Shaping a helical minibinder against an Imm33-like domain

The target is an Imm33-like domain-containing protein from Agrobacterium vitis, and the sequence used here may represent one domain of it. Its binding site is a largely hydrophobic helical surface, bordered by loops and polar side chains.

Target sequence: MELLEDGRFCLGVSKAVRVLEEQISLCKKFDANLSPPSFEQLAVISDGLWEGDAVKGVRYPSPPHMSGWWLITDRYDGNTKSLKTVHIRHVTYQRPEITKYISLPFGFRFSSQDDEVWFDEKVALDR

Starting design, a 65-residue minibinder: QSEEEEVEEDLEEFRKWLINEKGFSEKKADEIANEFRKIYKKGKDEPKYDMASIYYDKLLKILLN

Structure prediction before any mutation:
């Protein structure tokens, strides 16, 4: 799935199963419904994401074309004009290690550096 | 090793997983693996075919149902 790059699909099915099992396990751990975004949905990202920096994720309630994910690194300058949107398929390809978090429902946060997940009521209510 | 050989090896691993971990019969596991093989072939030949979304939806059904 997210492992299909440059038309090379063949390396994806078993890895996709493992990632999906991690997503299911993580959602079960937090008694959360599995809420997978589509690969065509957009995520908001900051500088540093493609450079491999540690990621802090937040999932806001959002319109159907957005996944709700904001994927922020310490390079974020606090100015929302510096943020970009990308399709989820690029995130899962370039940062496979955070893919286990992206099926957490609206309201969830994660820290890739600390491997921490938590629910934030204020995020879940944000319109 | 060719791309087609890698795909067949991956599909064989997937088929075994369906049997050993998810408890499908050999017949049903073969049918499921063949469905995924067909999706691969279509995605290879049709650049706009959203293979990843179709794979994900089918895997979800297998893992949750």
């Amino acid at each position: 799935m997210e492992l299909l790059e440059d038309g090379r699909f063949c390396l994806g099915v078993s890895k996709a199963v493992r990632v999906l099992e991690e997503q299911i396990s993580l959602c079960k751990k937090f008694d959360a419904n599995l809420s997978p975004p589509s690969f065509e949905q957009l995520a908001v990202i900051s500088d540093g994401l493609w450079e491999g920096d540690a990621v802090k994720g937040v999932r806001y309630p959002s319109p159907p074309h957005m996944s709700g994910w904001w994927l922020i690194t310490d390079r974020y300058d606090g100015n929302t004009k510096s943020l970009k949107t990308v399709h989820i398929r690029h995130v899962t390809y370039q940062r496979p290690e955070i893919t286990k978090y992206i099926s957490l429902p609206f309201g969830f946060r994660f820290s890739s550096q600390d491997d921490e997940v938590w629910f934030d009521e204020k995020v879940a209510l944000d319109r | 090793q060719s791309e087609e050989e890698e795909v067949e090896e991956d599909l064989e691993e997937f088929r075994k997983w369906l049997i050993n971990e998810k408890g499908f019969s050999e017949k049903k596991a073969d049918e499921i693996a063949n469905e995924f093989r067909k999706i691969y072939k279509k995605g290879k030949d049709e650049p706009k075919y959203d293979m990843a979304s179709i794979y994900y939806d089918k895997l979800l059904k297998i893992l949750l149902n």

All structures here are modelled, and every effect on binding is a prediction from evaluating them, not a measurement.

The starting design, the first lead, binds in the model mainly through helices 1 and 3. Its Asp10 hydrogen-bonds to the target's Ser14 and the backbone of Val13 and Ser14, while its Phe14, Tyr56, Leu59 and Leu63 cover target Val13, Ala16, Val17 and Leu20. Mutations always refer to the binder, and each variant is built on and compared with the current lead.

E6L+M51L is predicted to strengthen binding. In helix 1, Leu6 replaces a salt bridge to target Arg8 with nonpolar contact against the same residue. In helix 3, Leu51 loses methionine's contact with target Phe9. These contacts do not explain the gain or assign it to either mutation, but both are carried forward.

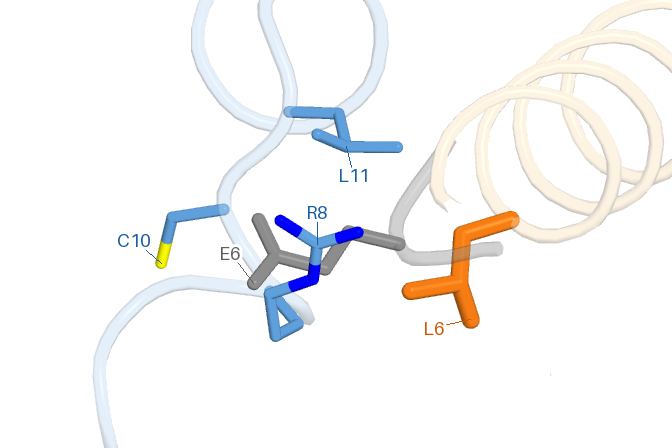
E6L beside target Arg8, Cys10 and Leu11, with the old side chain gray, the new one orange and target residues blue. Here and below, any dashes link polar atoms that lie close in one sampled model; only those that persist from model to model count as bonds in the text.

Y49H leaves predicted affinity essentially unchanged. In helix 3, Tyr49 has no consistent partner, whereas histidine rests against target Arg89. The added contact seems to be worth little, and tyrosine stays.

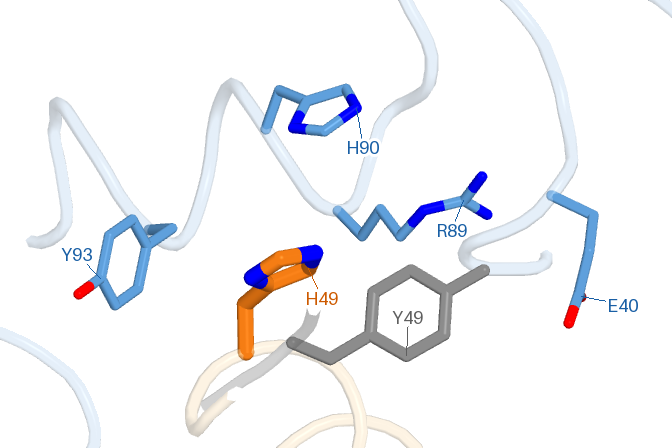
Y49H with target Arg89, His90 and Tyr93.

With V7S+Y56V, predicted affinity falls sharply. In the lead, Val7 of helix 1 only grazes target Leu11, but Tyr56 of helix 3 lies against target Leu20, Gln23 and Phe39 and hydrogen-bonds to Gln23. The variant cannot be placed reliably. Valine lacks tyrosine's reach and hydroxyl, making it the likelier cause, though this is not isolated.

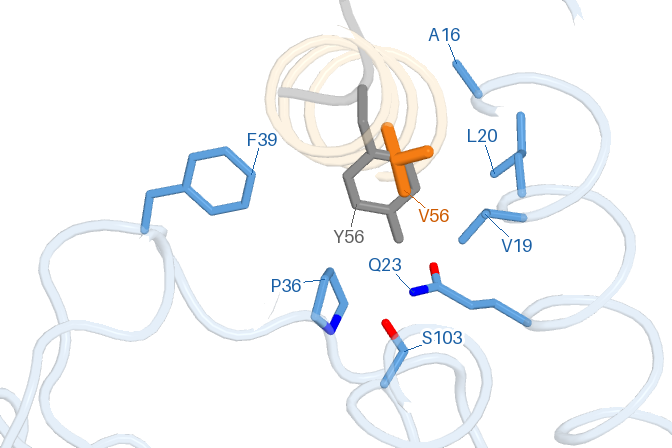
Y56V amid target Leu20, Gln23, Pro36 and Phe39.

Y56W+L59W is predicted to weaken binding greatly. It replaces Tyr56 and, one turn along, the leucine that meets target Ala16 and Val17. No dependable arrangement emerges, perhaps because two bulky indoles cannot fit where the helices approach closely.

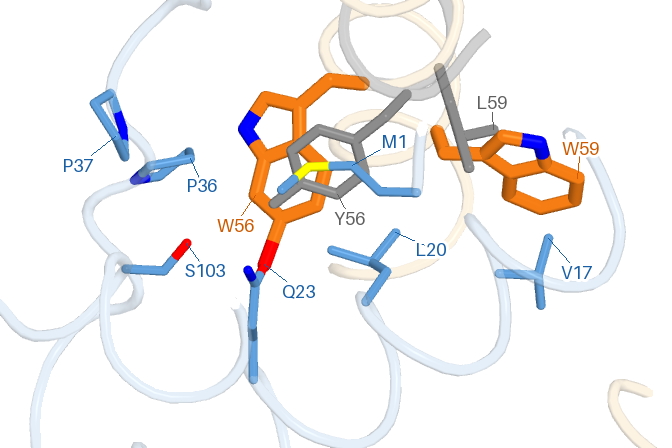
Y56W+L59W near target Val17, Leu20, Gln23 and Pro36.

Predicted affinity rises with W17Y+E46L, which becomes the current lead. Like tryptophan, Tyr17 in helix 1 covers target Val17 and hydrogen-bonds to target Glu21, while loop position 46 has no lasting target contact before or after. The binder shifts, however, bringing its Lys48 against target Leu11 and its Tyr49 against target His90 and Tyr93. This broader footprint may explain the gain, whichever mutation produces it.

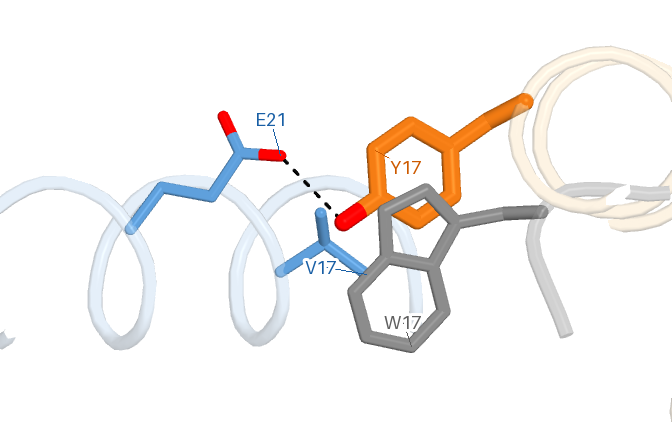
W17Y with target Val17 and Glu21.

Y56F is predicted to weaken binding and is not kept. The ring still meets target Val19 and Phe39 and gains Ala16, but loses Leu20 and Gln23, including the hydrogen bond. New contacts from helix 1 do not compensate. Since only a hydroxyl is removed, that group probably helps seat the ring.

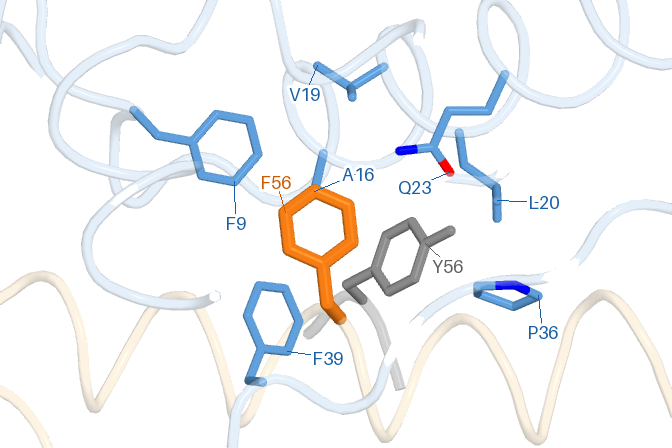
Y56F among target Ala16, Val19, Leu20, Gln23 and Phe39.

Y17H+L64F makes little difference to predicted affinity, so the lead stands. Histidine preserves both tyrosine's contact with target Val17 and its hydrogen bond to target Glu21. At the end of helix 3, Phe64 engages target Ile24 and Leu34, which leucine only brushes, but binder Leu60 loses target Leu20. Gains and losses may cancel.

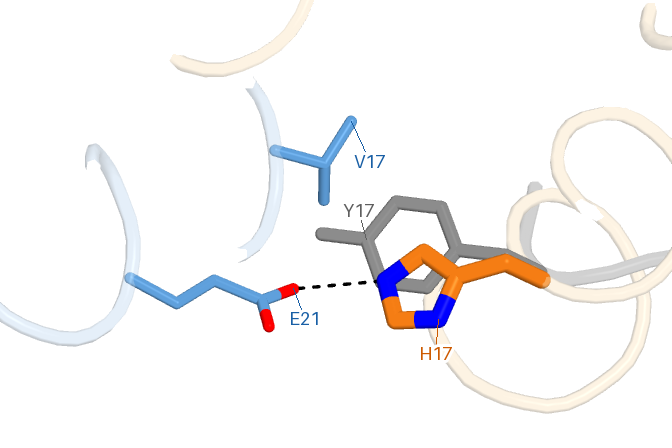
Y17H with target Val17 and Glu21.

F14Y+Y49W is likewise predicted to be neutral and is set aside. Tyr14 retains target Val13 and Val17 and adds Ser14. Trp49 keeps target Arg89 but trades His90 and Tyr93 for Phe9 and Phe39. A salt bridge forms between binder Glu21 and target Arg18 as another, between binder Asp50 and target Arg89, disappears. The interface appears rearranged without net benefit.

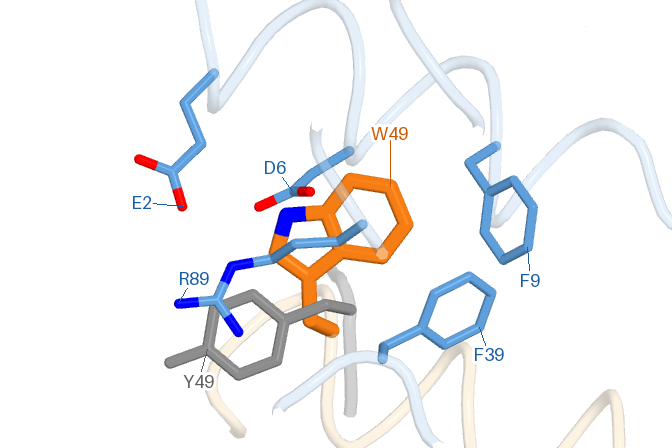
Y49W near target Phe9, Phe39 and Arg89, with the old binder superimposed on the new pose.

L60W lowers predicted affinity, and leucine is retained. This helix 3 position contacts target Leu20 and Pro36, and tryptophan adds Ile24 and Leu34. However, binder Tyr56 loses its contact and hydrogen bond with target Gln23, and binder Lys48 leaves target Leu11. As with Y56F, the Gln23 bond may matter more than the contacts gained.

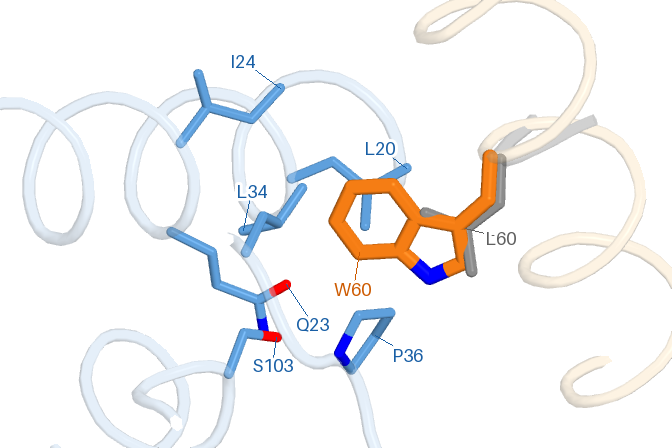
L60W with target Leu20, Gln23, Ile24, Leu34 and Pro36.

Predicted affinity holds steady with Y17L, which is not adopted. Leucine cannot hydrogen-bond to target Glu21, but it still covers target Val17 and reaches Arg18, while helix 1 gains contacts with target Ser14. The Glu21 bond therefore seems replaceable.

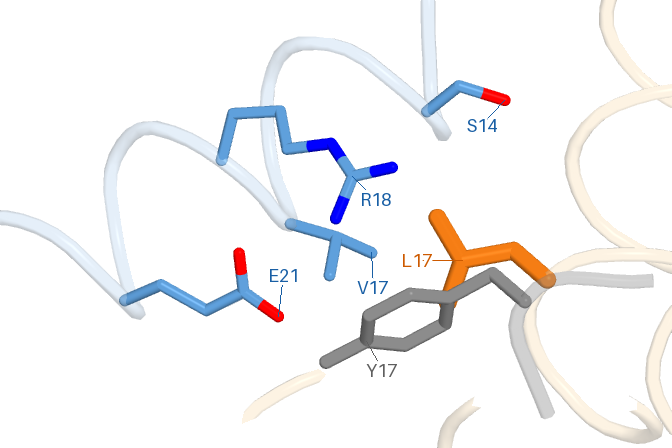
Y17L near target Ser14, Val17, Arg18 and Glu21.

L59R causes a large fall in predicted affinity. Leu59 sits against target Val13, Ala16 and Val17, and with arginine the complex can no longer be modelled with confidence. Burying a long, charged side chain in this nonpolar patch is probably too costly.

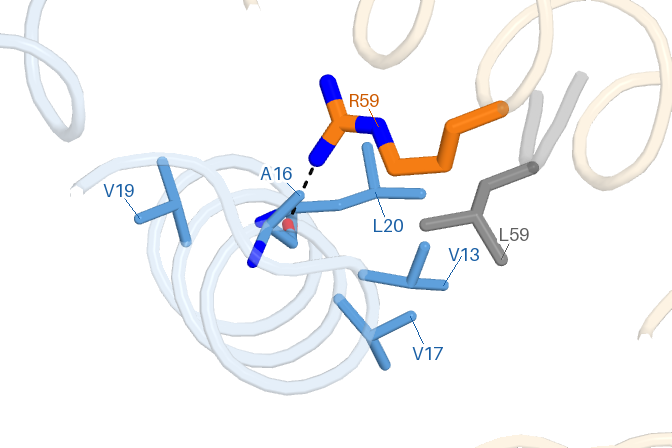
L59R with target Val13, Ala16, Val17 and Leu20.

L59I leaves predicted binding about the same. Isoleucine meets the same three target residues, suggesting that the patch accepts different branching when size and hydrophobicity are conserved. The lead keeps leucine.

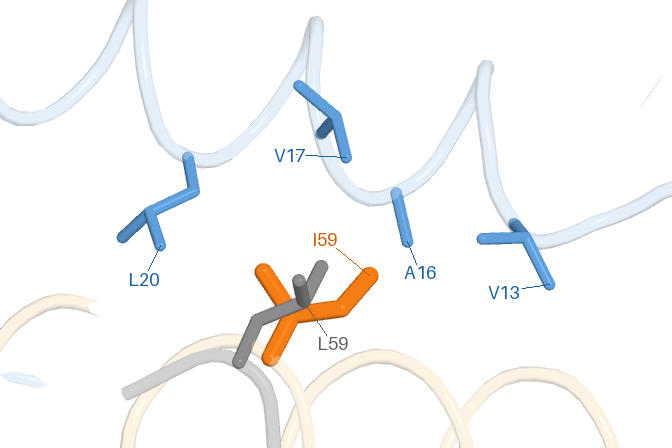
L59I with target Val13, Ala16, Val17 and Leu20.

Y55Q+D57L, both in helix 3, has no clear effect on predicted affinity and is not carried forward. Tyr55 lies over target Gly12 and Val13, whereas glutamine only skims Val13, and Leu57 loses aspartate's marginal contact with target Phe39. The binder shifts, its Tyr49 exchanging target His90 and Tyr93 for Phe39, and new contacts from helix 1 may offset the losses.

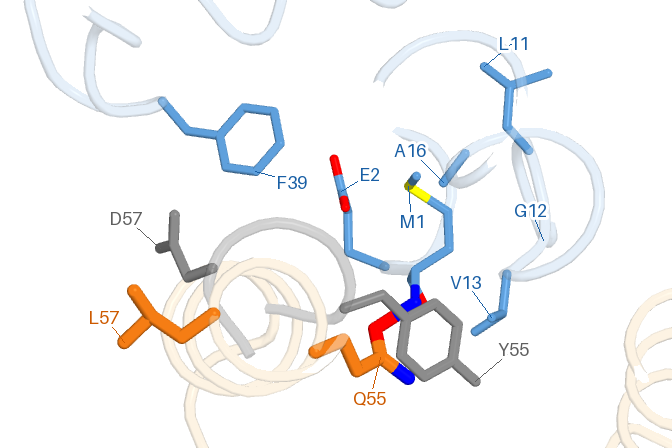
Y55Q+D57L near target Gly12, Val13 and Phe39.

L64V is predicted to strengthen binding and joins the lead. Where leucine only brushes target Ile24 and Leu34, valine settles against Leu20 and Leu34. The shorter side chain may let the end of helix 3 fit more snugly.

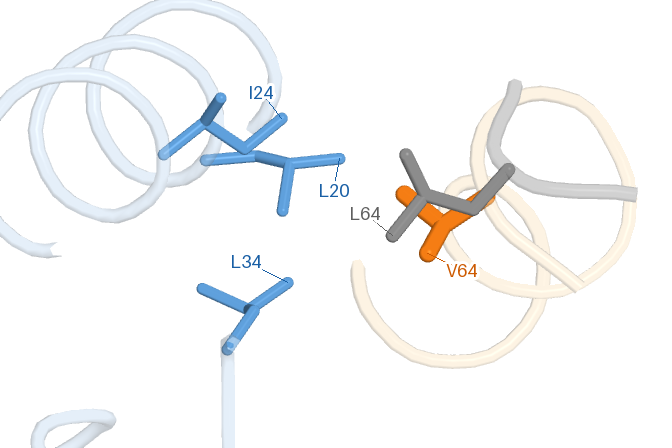
L64V with target Leu20, Ile24 and Leu34.

Predicted affinity falls with Y17S+P47N, and the pair is dropped. Serine gives up tyrosine's contacts with target Val17 and Glu21, while loop position 47 remains without a regular partner. Binder Glu21 also approaches the like-charged target Glu21, and binder Val64 loses target Leu34. Lost cover over Val17 is a plausible cause, although removing proline could also loosen the loop.

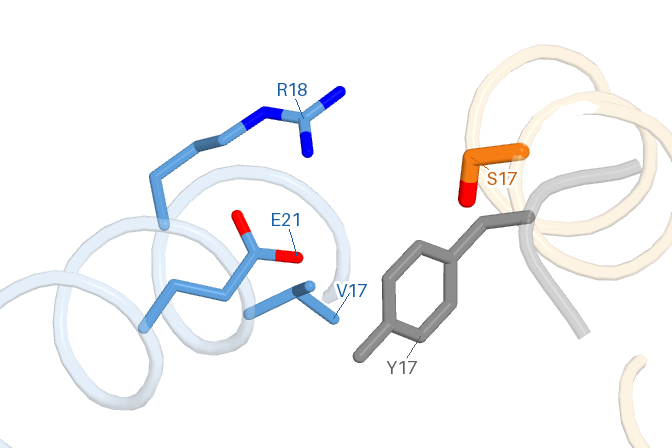
Y17S near target Val17, Arg18 and Glu21.

K48P barely alters predicted affinity. At the start of helix 3, where proline is usually tolerated, it swaps lysine's contact with target Leu11 for Phe9 and Tyr93. The exchange appears even, and lysine stays.

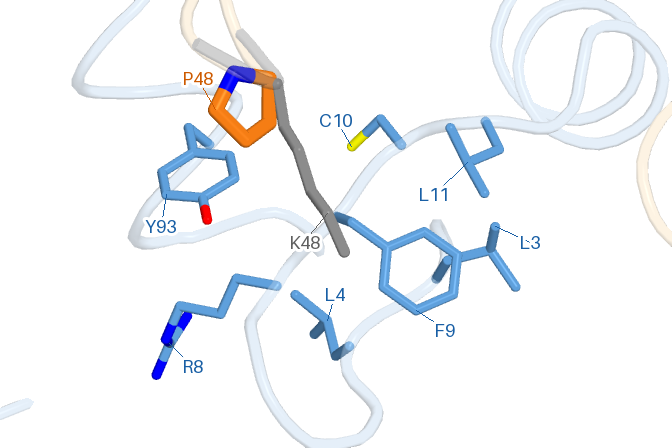
K48P near target Phe9, Leu11 and Tyr93.

Y17W+L51M, which restores two starting residues, is predicted to weaken binding markedly. Trp17 touches target Val17 and Glu21 but lacks tyrosine's hydrogen bond, and Met51 loses leucine's faint contact with target Leu11. These small changes do not explain so large a fall, especially as Y17L tolerates losing that bond. The lead keeps Tyr17 and Leu51.

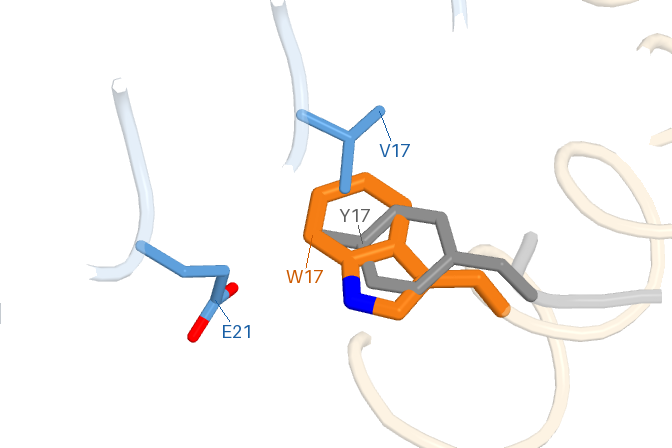
Y17W with target Val17 and Glu21.

A52F raises predicted affinity and is adopted. In helix 3, alanine touches only target Phe9, whereas phenylalanine reaches Lys15, Ala16, Val19 and Phe39 instead. The ring probably fills a hydrophobic space that a methyl group leaves open.

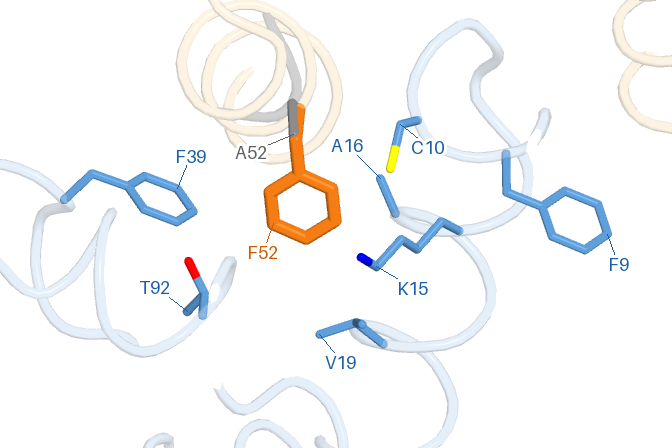
A52F among target Phe9, Lys15, Ala16, Val19 and Phe39.

The best design overall thus carries E6L+W17Y+E46L+M51L+A52F+L64V. Its interface is modelled with confidence, and its predicted affinity is far higher than that of the starting design.

Final design: QSEEELVEEDLEEFRKYLINEKGFSEKKADEIANEFRKIYKKGKDLPKYDLFSIYYDKLLKILVN

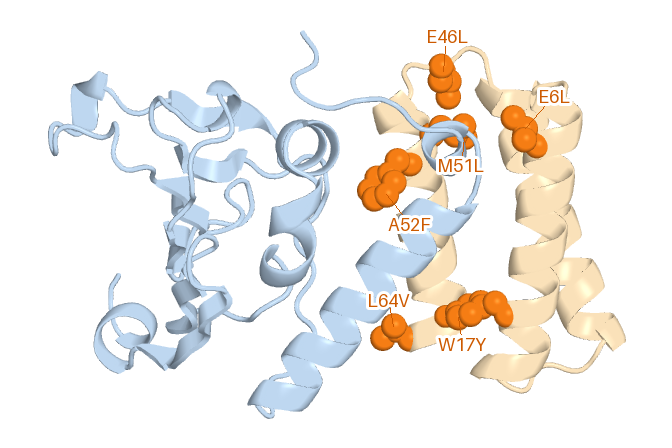
The final complex, with the target pale blue, the binder pale orange and side chains that differ from the start as orange spheres.

The predictions favor a binder that covers the target's hydrophobic strip from Val13 to Leu20 and extends to Leu34, Pro36 and Phe39. Helix 3 carries much of this, with phenylalanine at 52, tyrosine at 56 hydrogen-bonded to target Gln23, leucine or isoleucine at 59, leucine at 60 and a compact valine at 64. In helix 1, Asp10 provides hydrogen bonds around target Ser14, although it is never varied, and Phe14 covers target Val13 and Val17. Position 17 appears to need enough side chain to reach target Val17, with tyrosine, histidine and leucine all serving. Binder positions 48, 49 and 55 seem more permissive.

The predictions disfavor removing the hydroxyl of binder Tyr56, placing arginine at 59 or crowding position 60 with tryptophan. Paired mutations also caution against valine or tryptophan at 56, tryptophan at 59, serine at 17 and the combination of Trp17 with Met51. Added bulk seems to help where it fills open space and leaves Tyr56 bonded to the target's Gln23.